User: A helical surface that mixes greasy side chains with charged ones poses a problem: a binder must cover the former without burying the latter unpaired. My target, a TetR family transcriptional regulator from Gammaproteobacteria, has such a site.

The target sequence is: MPAPKHTIAEQEKLILDAAAQCILDTSLIDFKMSAIAKKAGLSMGSVYKHIQSKEDVLVALSVRLDSQASNVIRFILALPYSLPAKIVAINLVSQESMYIYSFSYQLLTMISSRDLLAKASDKWLAKLSLVSTEIRFQFQDALREAVGSEELLCEEEEKEALIEEFMLLHWAVNIGSPQILNHPHETHINEAKVNVNVPLTLGHPLMRATIRMTNCYPWKYPVTRKELSEIEQVLIKNDLR

The starting 64-residue minibinder is: MVTITYEEFAKRVQDYDDDDEDDVDKLVDLYLRAVRGFVKENGLEGLSSKEAYIEFLLEARPFI

This is the structural model for those sequences.
Amino acid sequence: MPAPKHTIAEQEKLILDAAAQCILDTSLIDFKMSAIAKKAGLSMGSVYKHIQSKEDVLVALSVRLDSQASNVIRFILALPYSLPAKIVAINLVSQESMYIYSFSYQLLTMISSRDLLAKASDKWLAKLSLVSTEIRFQFQDALREAVGSEELLCEEEEKEALIEEFMLLHWAVNIGSPQILNHPHETHINEAKVNVNVPLTLGHPLMRATIRMTNCYPWKYPVTRKELSEIEQVLIKNDLR
Amino acid sequence: MVTITYEEFAKRVQDYDDDDEDDVDKLVDLYLRAVRGFVKENGLEGLSSKEAYIEFLLEARPFI
Repeated sequence: MPAPKHTIAEQEKLILDAAAQCILDTSLIDFKMSAIAKKAGLSMGSVYKHIQSKEDVLVALSVRLDSQASNVIRFILALPYSLPAKIVAINLVSQESMYIYSFSYQLLTMISSRDLLAKASDKWLAKLSLVSTEIRFQFQDALREAVGSEELLCEEEEKEALIEEFMLLHWAVNIGSPQILNHPHETHINEAKVNVNVPLTLGHPLMRATIRMTNCYPWKYPVTRKELSEIEQVLIKNDLR
Repeated sequence: MVTITYEEFAKRVQDYDDDDEDDVDKLVDLYLRAVRGFVKENGLEGLSSKEAYIEFLLEARPFI
């Protein structure tokens, strides 16, 4: 087979960039596959090789968003700070740096729908599962290591339940806060193209609450504003805030 | 829980190349094998294949 004009990955990038723009121009619900092909400058046959439905578009963009988030999380968790402070500091990352698009938080909520996922291809479900697993295990492995090093003070038989509880609490806050504080209503996605993508400050009520709930867990040393301020400066230096 | 661990899944796709169609097929095949192990481990044989794929995916995502 002769080499294509674009590699498979290059075509996929063109298609997903076009898809994101089509969603910005219309909505997560009203975008059209034919508009994606036109905007990408590709035939419908070429587009179909990568994405077979609108649901595939949504899952594929979610893979892109979660891949970006996975990289940011990996960077933060590798910093030379205490684990609980690094986990809290993820909330200091700007929405644009973490998730790229103004529609991303609504999209991440939509892809939890079993009815939506049932219409996605096996390829895209596999890719989403891979990146979701990577994110989950980054936190699980860090927390397990923290128990082993006595940074998180926990009996071995209670370890997995405590970690699950901690991760669930932080995940619930991460998913819920954009819907309440920054993006309370998704019906304005096309009208609010320049969303208020303002990173939380250390004094923000949500940050104070997150610090309090984190410090309720049996960490050897509590999260302090001093340590979080140091991490904040690293985030600024790296254009993540 | 998943009998084919994340490490087994990741190791089999360690040299994954998005530009190689065979690698995409291998990713999908490995995913389906991991799902089959997950079904057996959790007693989910009553689910359709697609339902099992979805439950395996959602197991990685705590709650949304």

Expert: The structures and binding effects discussed here all come from prediction, not measurement. Each variant is built on and compared with the working design, meaning the best so far, initially your starting sequence.

User: Does the binder swap p.Glu21Arg reduce its hold on the target?

Expert: Yes, the predicted hold is reduced. Glu21, in the binder's second helix, rests against target Ile8, and with arginine no reliable pose emerges. Charge reversal may be responsible, though that contact doesn't explain why.

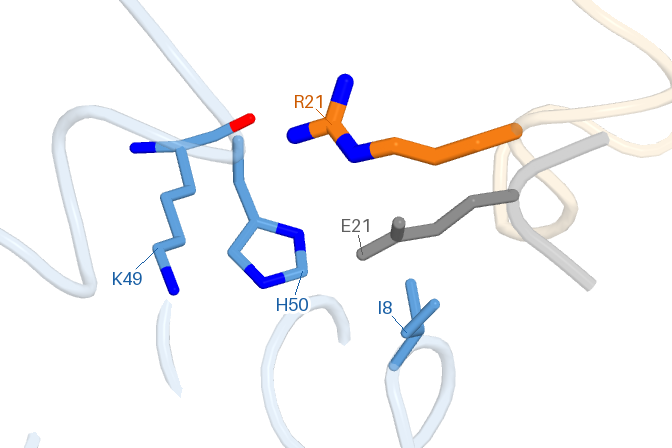
The p.Glu21Arg swap is overlaid on the earlier pose, old side chain gray and new orange, with target Ile8, Lys49 and His50 in blue. Each close-up shows one of several predicted models, with close polar atoms joined by dashes; only those that persist from model to model count as bonds in the text.

User: Is p.Tyr6Phe + p.Phe9Leu predicted to be the better binder?

Expert: No, it is predicted comparable and isn't kept. In the binder's first helix, Leu9 still covers target Leu130, while Phe6, lacking tyrosine's hydroxyl, only grazes target Thr133. Binder Asp18 also loses its salt bridge to target Lys127, with no evident net cost.

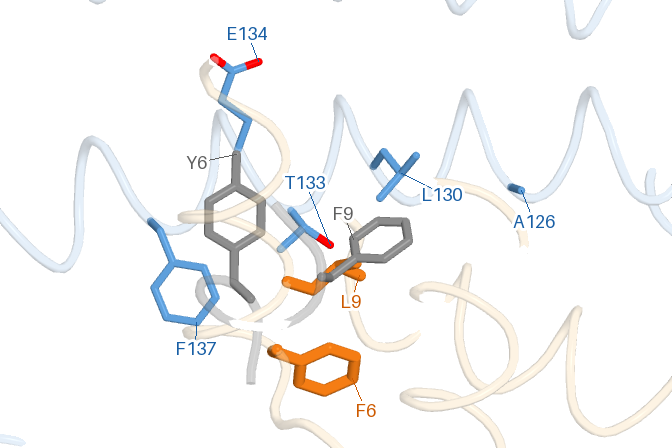
The p.Tyr6Phe + p.Phe9Leu swaps appear with target Leu130 and Thr133.

User: Does p.Ile54Glu + p.Arg61Ser improve binding?

Expert: No, it is a predicted regression, with no dependable pose. In the binder's third helix, Ile54 lies against target Arg114, Leu117 and Ala118, and Arg61 pairs with target Asp66. Charging a greasy contact or removing the salt bridge could each hurt.

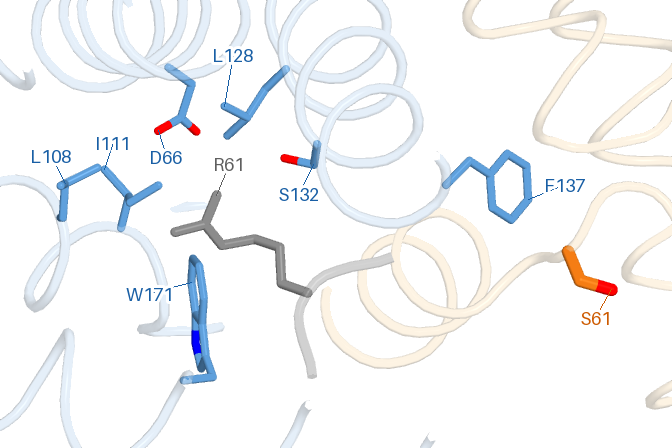
The p.Arg61Ser swap is overlaid on the earlier pose near target Asp66 and Ile111.

User: Does p.Val28Ile + p.Arg61Gln bind less or more avidly than the working design?

Expert: Less avidly, as modelled, and its placement is uncertain. Val28, in the binder's second helix, only brushes target Lys123 and Ala126. Neutral glutamine cannot keep the salt bridge to target Asp66, a plausible cause, although neither swap is isolated.

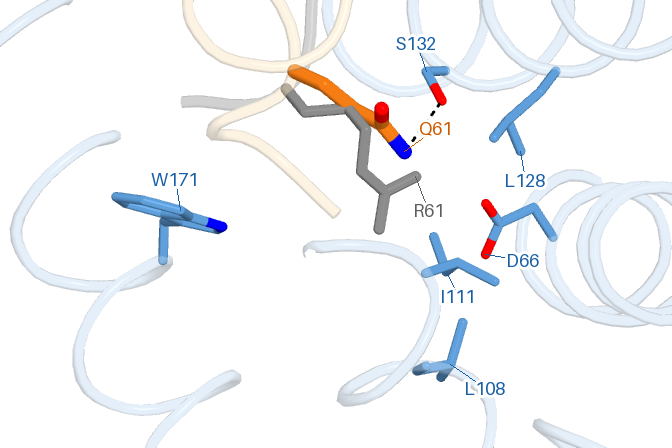
The p.Arg61Gln swap appears with target Asp66 and Ile111.

User: Would p.Tyr53Asn + p.Ile54Trp hurt the binder's grip?

Expert: Yes, it is expected to weaken binding, and no clear pose results. Binder Tyr53, in the third helix, leans on target Asp122. Asparagine may be too short to replace it, or tryptophan too bulky beside target Leu117 and Ala118.

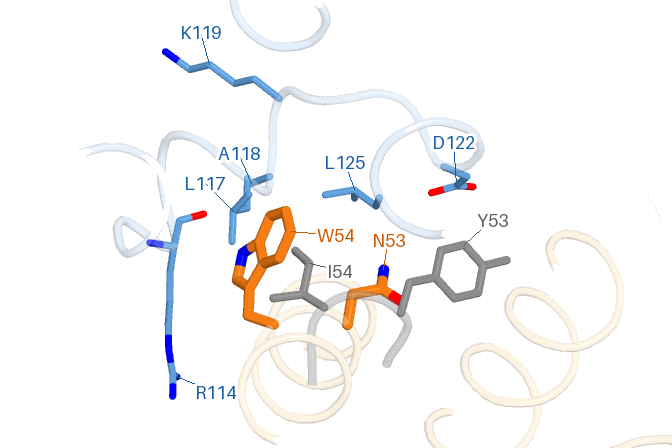
The p.Tyr53Asn + p.Ile54Trp swaps appear with target Leu117, Ala118 and Asp122.

User: Would p.Leu57Met + p.Arg61Lys + p.Pro62Ala be a stronger or weaker candidate?

Expert: Weaker, the prediction suggests. Binder Leu57, in the third helix, nestles among target Leu117, Leu128 and Ser129, and Pro62, in the binder's tail, meets target Trp171. Lysine preserves Arg61's charge, but that doesn't suffice in this combination, whose new contacts remain unresolved.

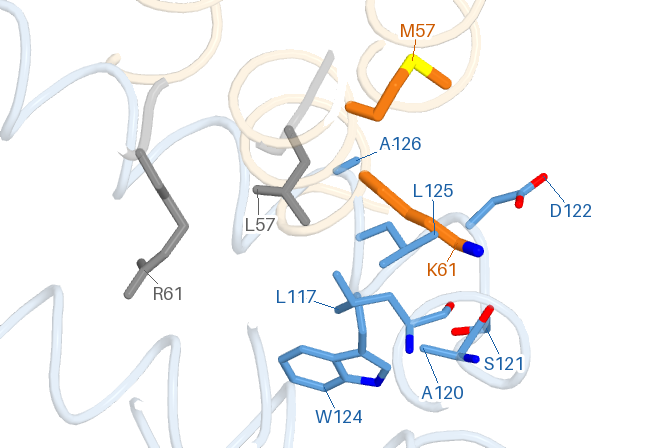
The p.Leu57Met + p.Arg61Lys swaps are overlaid on the earlier pose, with target Leu117 and Leu125.

User: Does p.Glu21Asp + p.Ala60Trp + p.Ile64Phe loosen the hold?

Expert: Yes, the computed hold is looser, with no trustworthy pose. Binder Glu21, Ala60 and Ile64 touch target Ile8, Ser132 and Trp171, respectively. Replacing the small third-helix alanine with tryptophan may crowd the interface, though the other swaps could contribute.

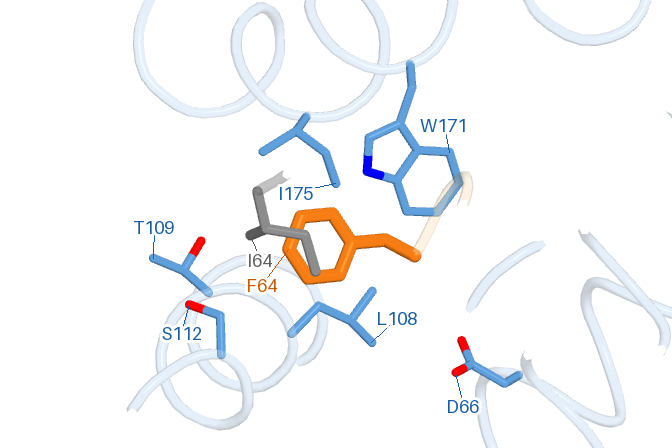
The p.Ile64Phe swap is overlaid on the earlier pose near target Trp171 and Ile175.

User: Is p.Phe9Met predicted to bind better?

Expert: No, it is predicted worse, without a settled pose. Binder Phe9 covers target Leu130. Leucine is tolerated here alongside p.Tyr6Phe, so methionine's flexibility or shape seems a likelier cause than the missing ring.

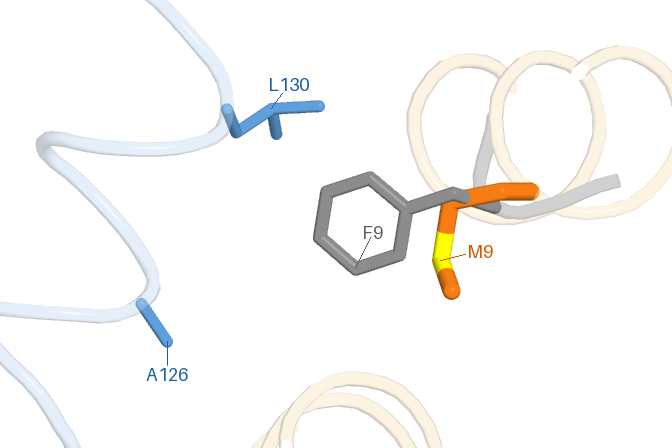
The p.Phe9Met swap is overlaid on the earlier pose beside target Ala126 and Leu130.

User: Does p.Leu27Asp + p.Ile64Leu represent an improvement?

Expert: No, modelled binding regresses, and the pose is doubtful. Leu27, in the binder's second helix, sits against target Ala126, Lys127 and Leu130. Burying aspartate there is probably costly, but the subtler tail swap beside target Trp171 may matter too.

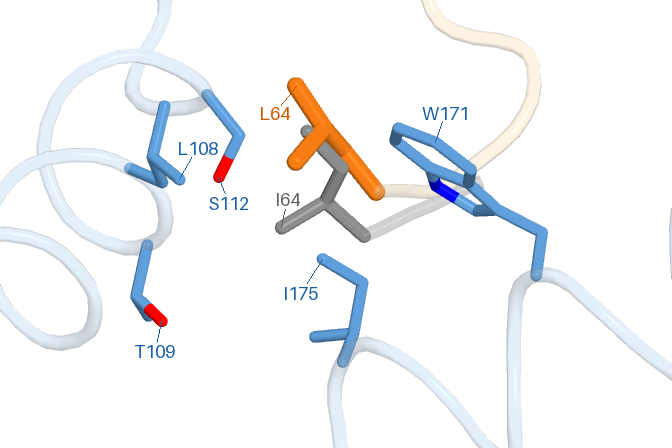
The p.Ile64Leu swap is overlaid on the earlier pose near target Leu108 and Trp171.

User: Does p.Phe63Gln + p.Ile64Ala bind less or more avidly?

Expert: Less avidly, by prediction, with no convincing placement. In the binder's tail, Phe63 skims target Trp171 and Ile175, while Ile64 rests on that tryptophan. Glutamine and alanine presumably offer too little nonpolar surface.

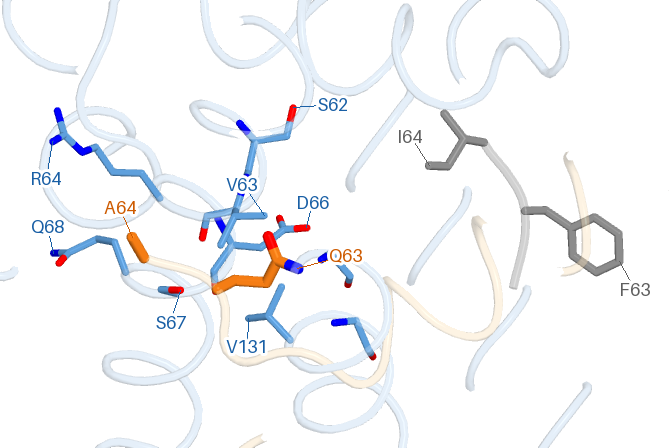
The p.Phe63Gln + p.Ile64Ala swaps are overlaid on the earlier pose, with target Asp66, Leu128 and Ser132.

User: Would p.Leu57Ile hurt the grip?

Expert: Yes, predicted binding weakens, and the pose becomes unreliable. Isoleucine matches leucine's size but branches nearer the backbone, which may suit the binder's helix, or the space between target Leu117, Leu128 and Ser129, less well. The starting sequence remains the working design.

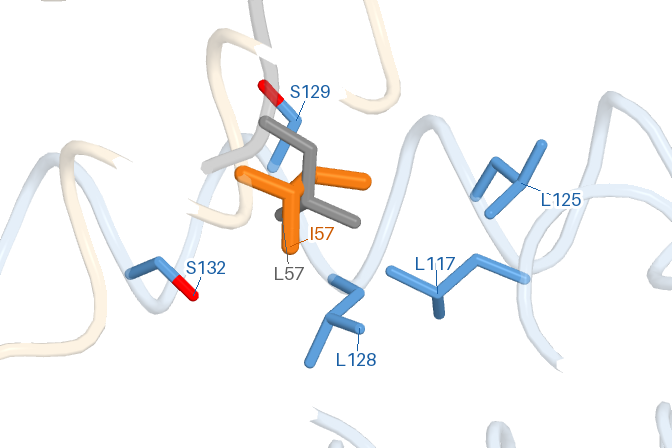
The p.Leu57Ile swap appears with target Leu117, Leu128 and Ser129.

User: Would p.Glu59Phe make a stronger or weaker candidate?

Expert: Far stronger, as modelled, and it becomes the working design. This third-helix position keeps its backbone hydrogen bond to target Arg136. Elsewhere, binder Tyr6 gains a hydrogen bond to target Thr133, and binder Val13 and Gln14 reach target Glu134 and Phe137, while contacts with target Lys127 and Ile8 drop away. The binder may settle differently, but the local contact doesn't explain so large a gain.

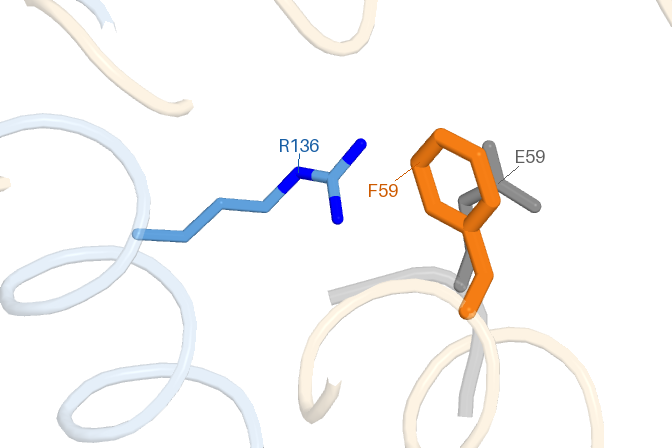
The p.Glu59Phe swap appears beside target Arg136.

User: Does p.Ala10Gly + p.Lys50Tyr + p.Ile54Val reduce the hold?

Expert: Yes, the predicted hold falls sharply, so these swaps are dropped. Binder Ala10 touches target Phe137, which glycine hardly reaches. In the third helix, binder Tyr50 hydrogen-bonds to the target backbone but loses lysine's salt bridge to target Asp122, while binder Val54 keeps isoleucine's partners. The lost charge pair and glycine's tendency to loosen helices are both plausible causes.

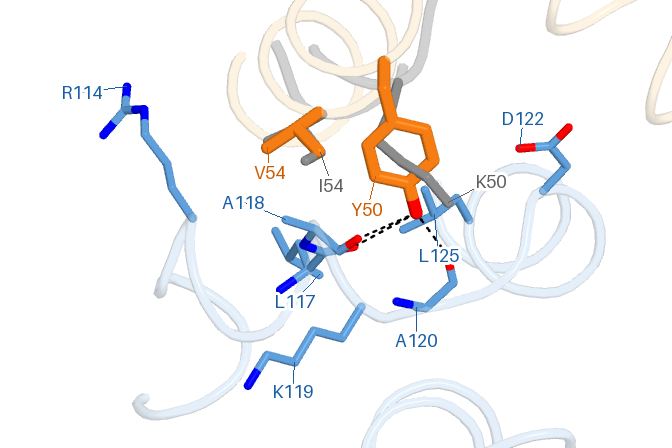
The p.Lys50Tyr + p.Ile54Val swaps appear with target Ala118, Ala120 and Asp122.

User: Is p.Tyr6Glu predicted to be the better binder?

Expert: No, it is predicted far worse, so tyrosine stays. Binder Tyr6 hydrogen-bonds to target Thr133 and lies against both it and Arg136. Glutamate instead forms a salt bridge with target Arg136 and touches Phe137, while binder Glu7 ends up near the like-charged target Asp141. The new charge pair apparently cannot replace the ring's packing.

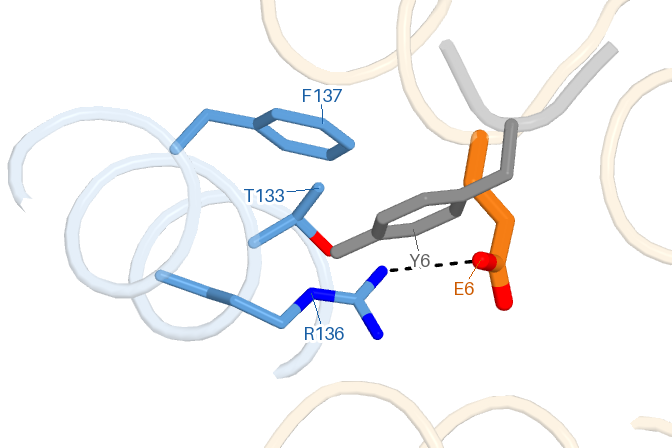
The p.Tyr6Glu swap appears with target Thr133, Arg136 and Phe137.

User: Does p.Gln14Met + p.Pro62Met improve binding?

Expert: Yes, it is a predicted improvement, and both swaps carry forward. In the first helix, binder Met14 gives up glutamine's hydrogen bond to the backbone of target Glu134 but lies along Glu134, Phe137 and now Gln138. Binder Met62 stays on target Trp171 and loses a backbone hydrogen bond to Arg136, while binder Arg61 gains a hydrogen bond to target Ser132. Better packing may outweigh the losses, though neither swap can be credited alone.

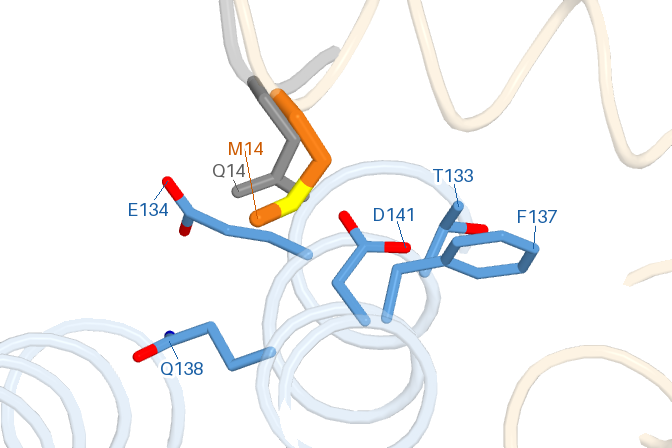
The p.Gln14Met swap appears with target Glu134, Phe137 and Gln138.

User: Does p.Asp18Ile + p.Val24Phe + p.Val28Tyr bind less or more avidly than the working design?

Expert: More avidly, as computed, so all three are kept. None of the replaced residues touches the target consistently. Now Ile18, in a binder loop, covers target Leu130 and Val131. From the binder's second helix, Phe24 reaches target Lys127 and Leu130, and Tyr28 meets target Ala126. Together they probably bury more nonpolar surface.

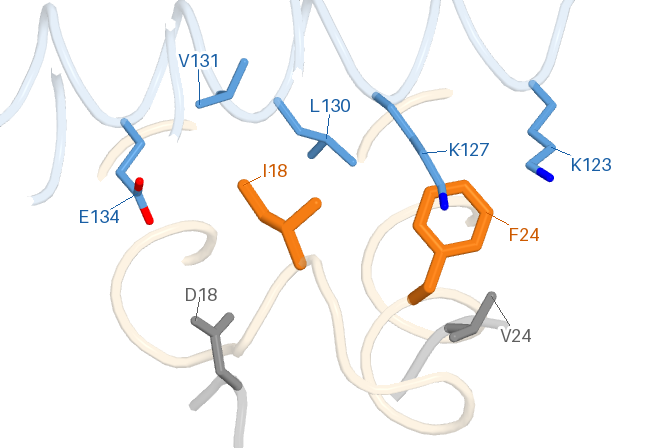
The p.Asp18Ile + p.Val24Phe swaps appear with target Lys127, Leu130 and Val131, the old binder overlaid on the new pose.

User: Which design is best overall?

Expert: The one carrying p.Gln14Met + p.Asp18Ile + p.Val24Phe + p.Val28Tyr + p.Glu59Phe + p.Pro62Met. It is predicted to bind far better than the start, with a confidently modelled interface.

Its sequence is: MVTITYEEFAKRVMDYDIDDEDDFDKLYDLYLRAVRGFVKENGLEGLSSKEAYIEFLLFARMFI

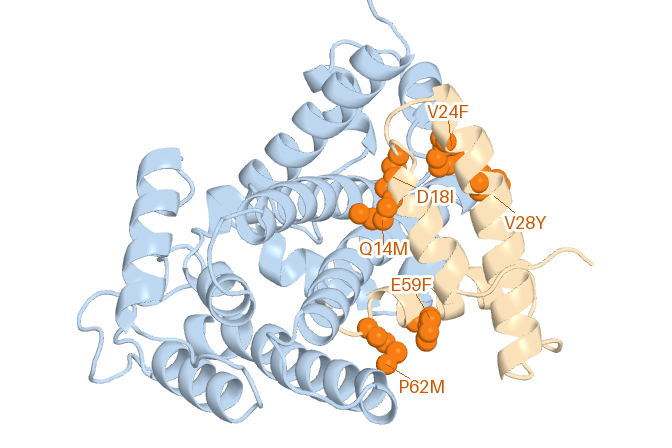
The whole final complex shows the target in pale blue and the binder in pale orange, with side chains that differ from the start as orange spheres.

User: What does this target want from a binder?

Expert: The predictions favor broad nonpolar coverage of the target helix from Ala126 to Phe137, supplied by binder Phe9, Met14, Ile18, Phe24, Leu27 and Tyr28. They also favor rings at binder positions 6 and 59, both of which lie against target Arg136 in the final model. Binder Ile54 and Leu57 cover the patch around target Leu117, and a hydrophobic tail meets target Trp171. Binder Lys50, Glu55 and Arg61 complement the charges of target Asp122, Arg114 and Asp66.

Single swaps argue against glutamate at binder position 6, methionine at 9, arginine at 21 and isoleucine at 57. Less certainly, because those swaps come in groups, the predictions disfavor acids at binder positions 27 and 54, tryptophan at 54 or 60, glycine at 10, a less hydrophobic tail, and loss of the salt bridges from Lys50 and Arg61.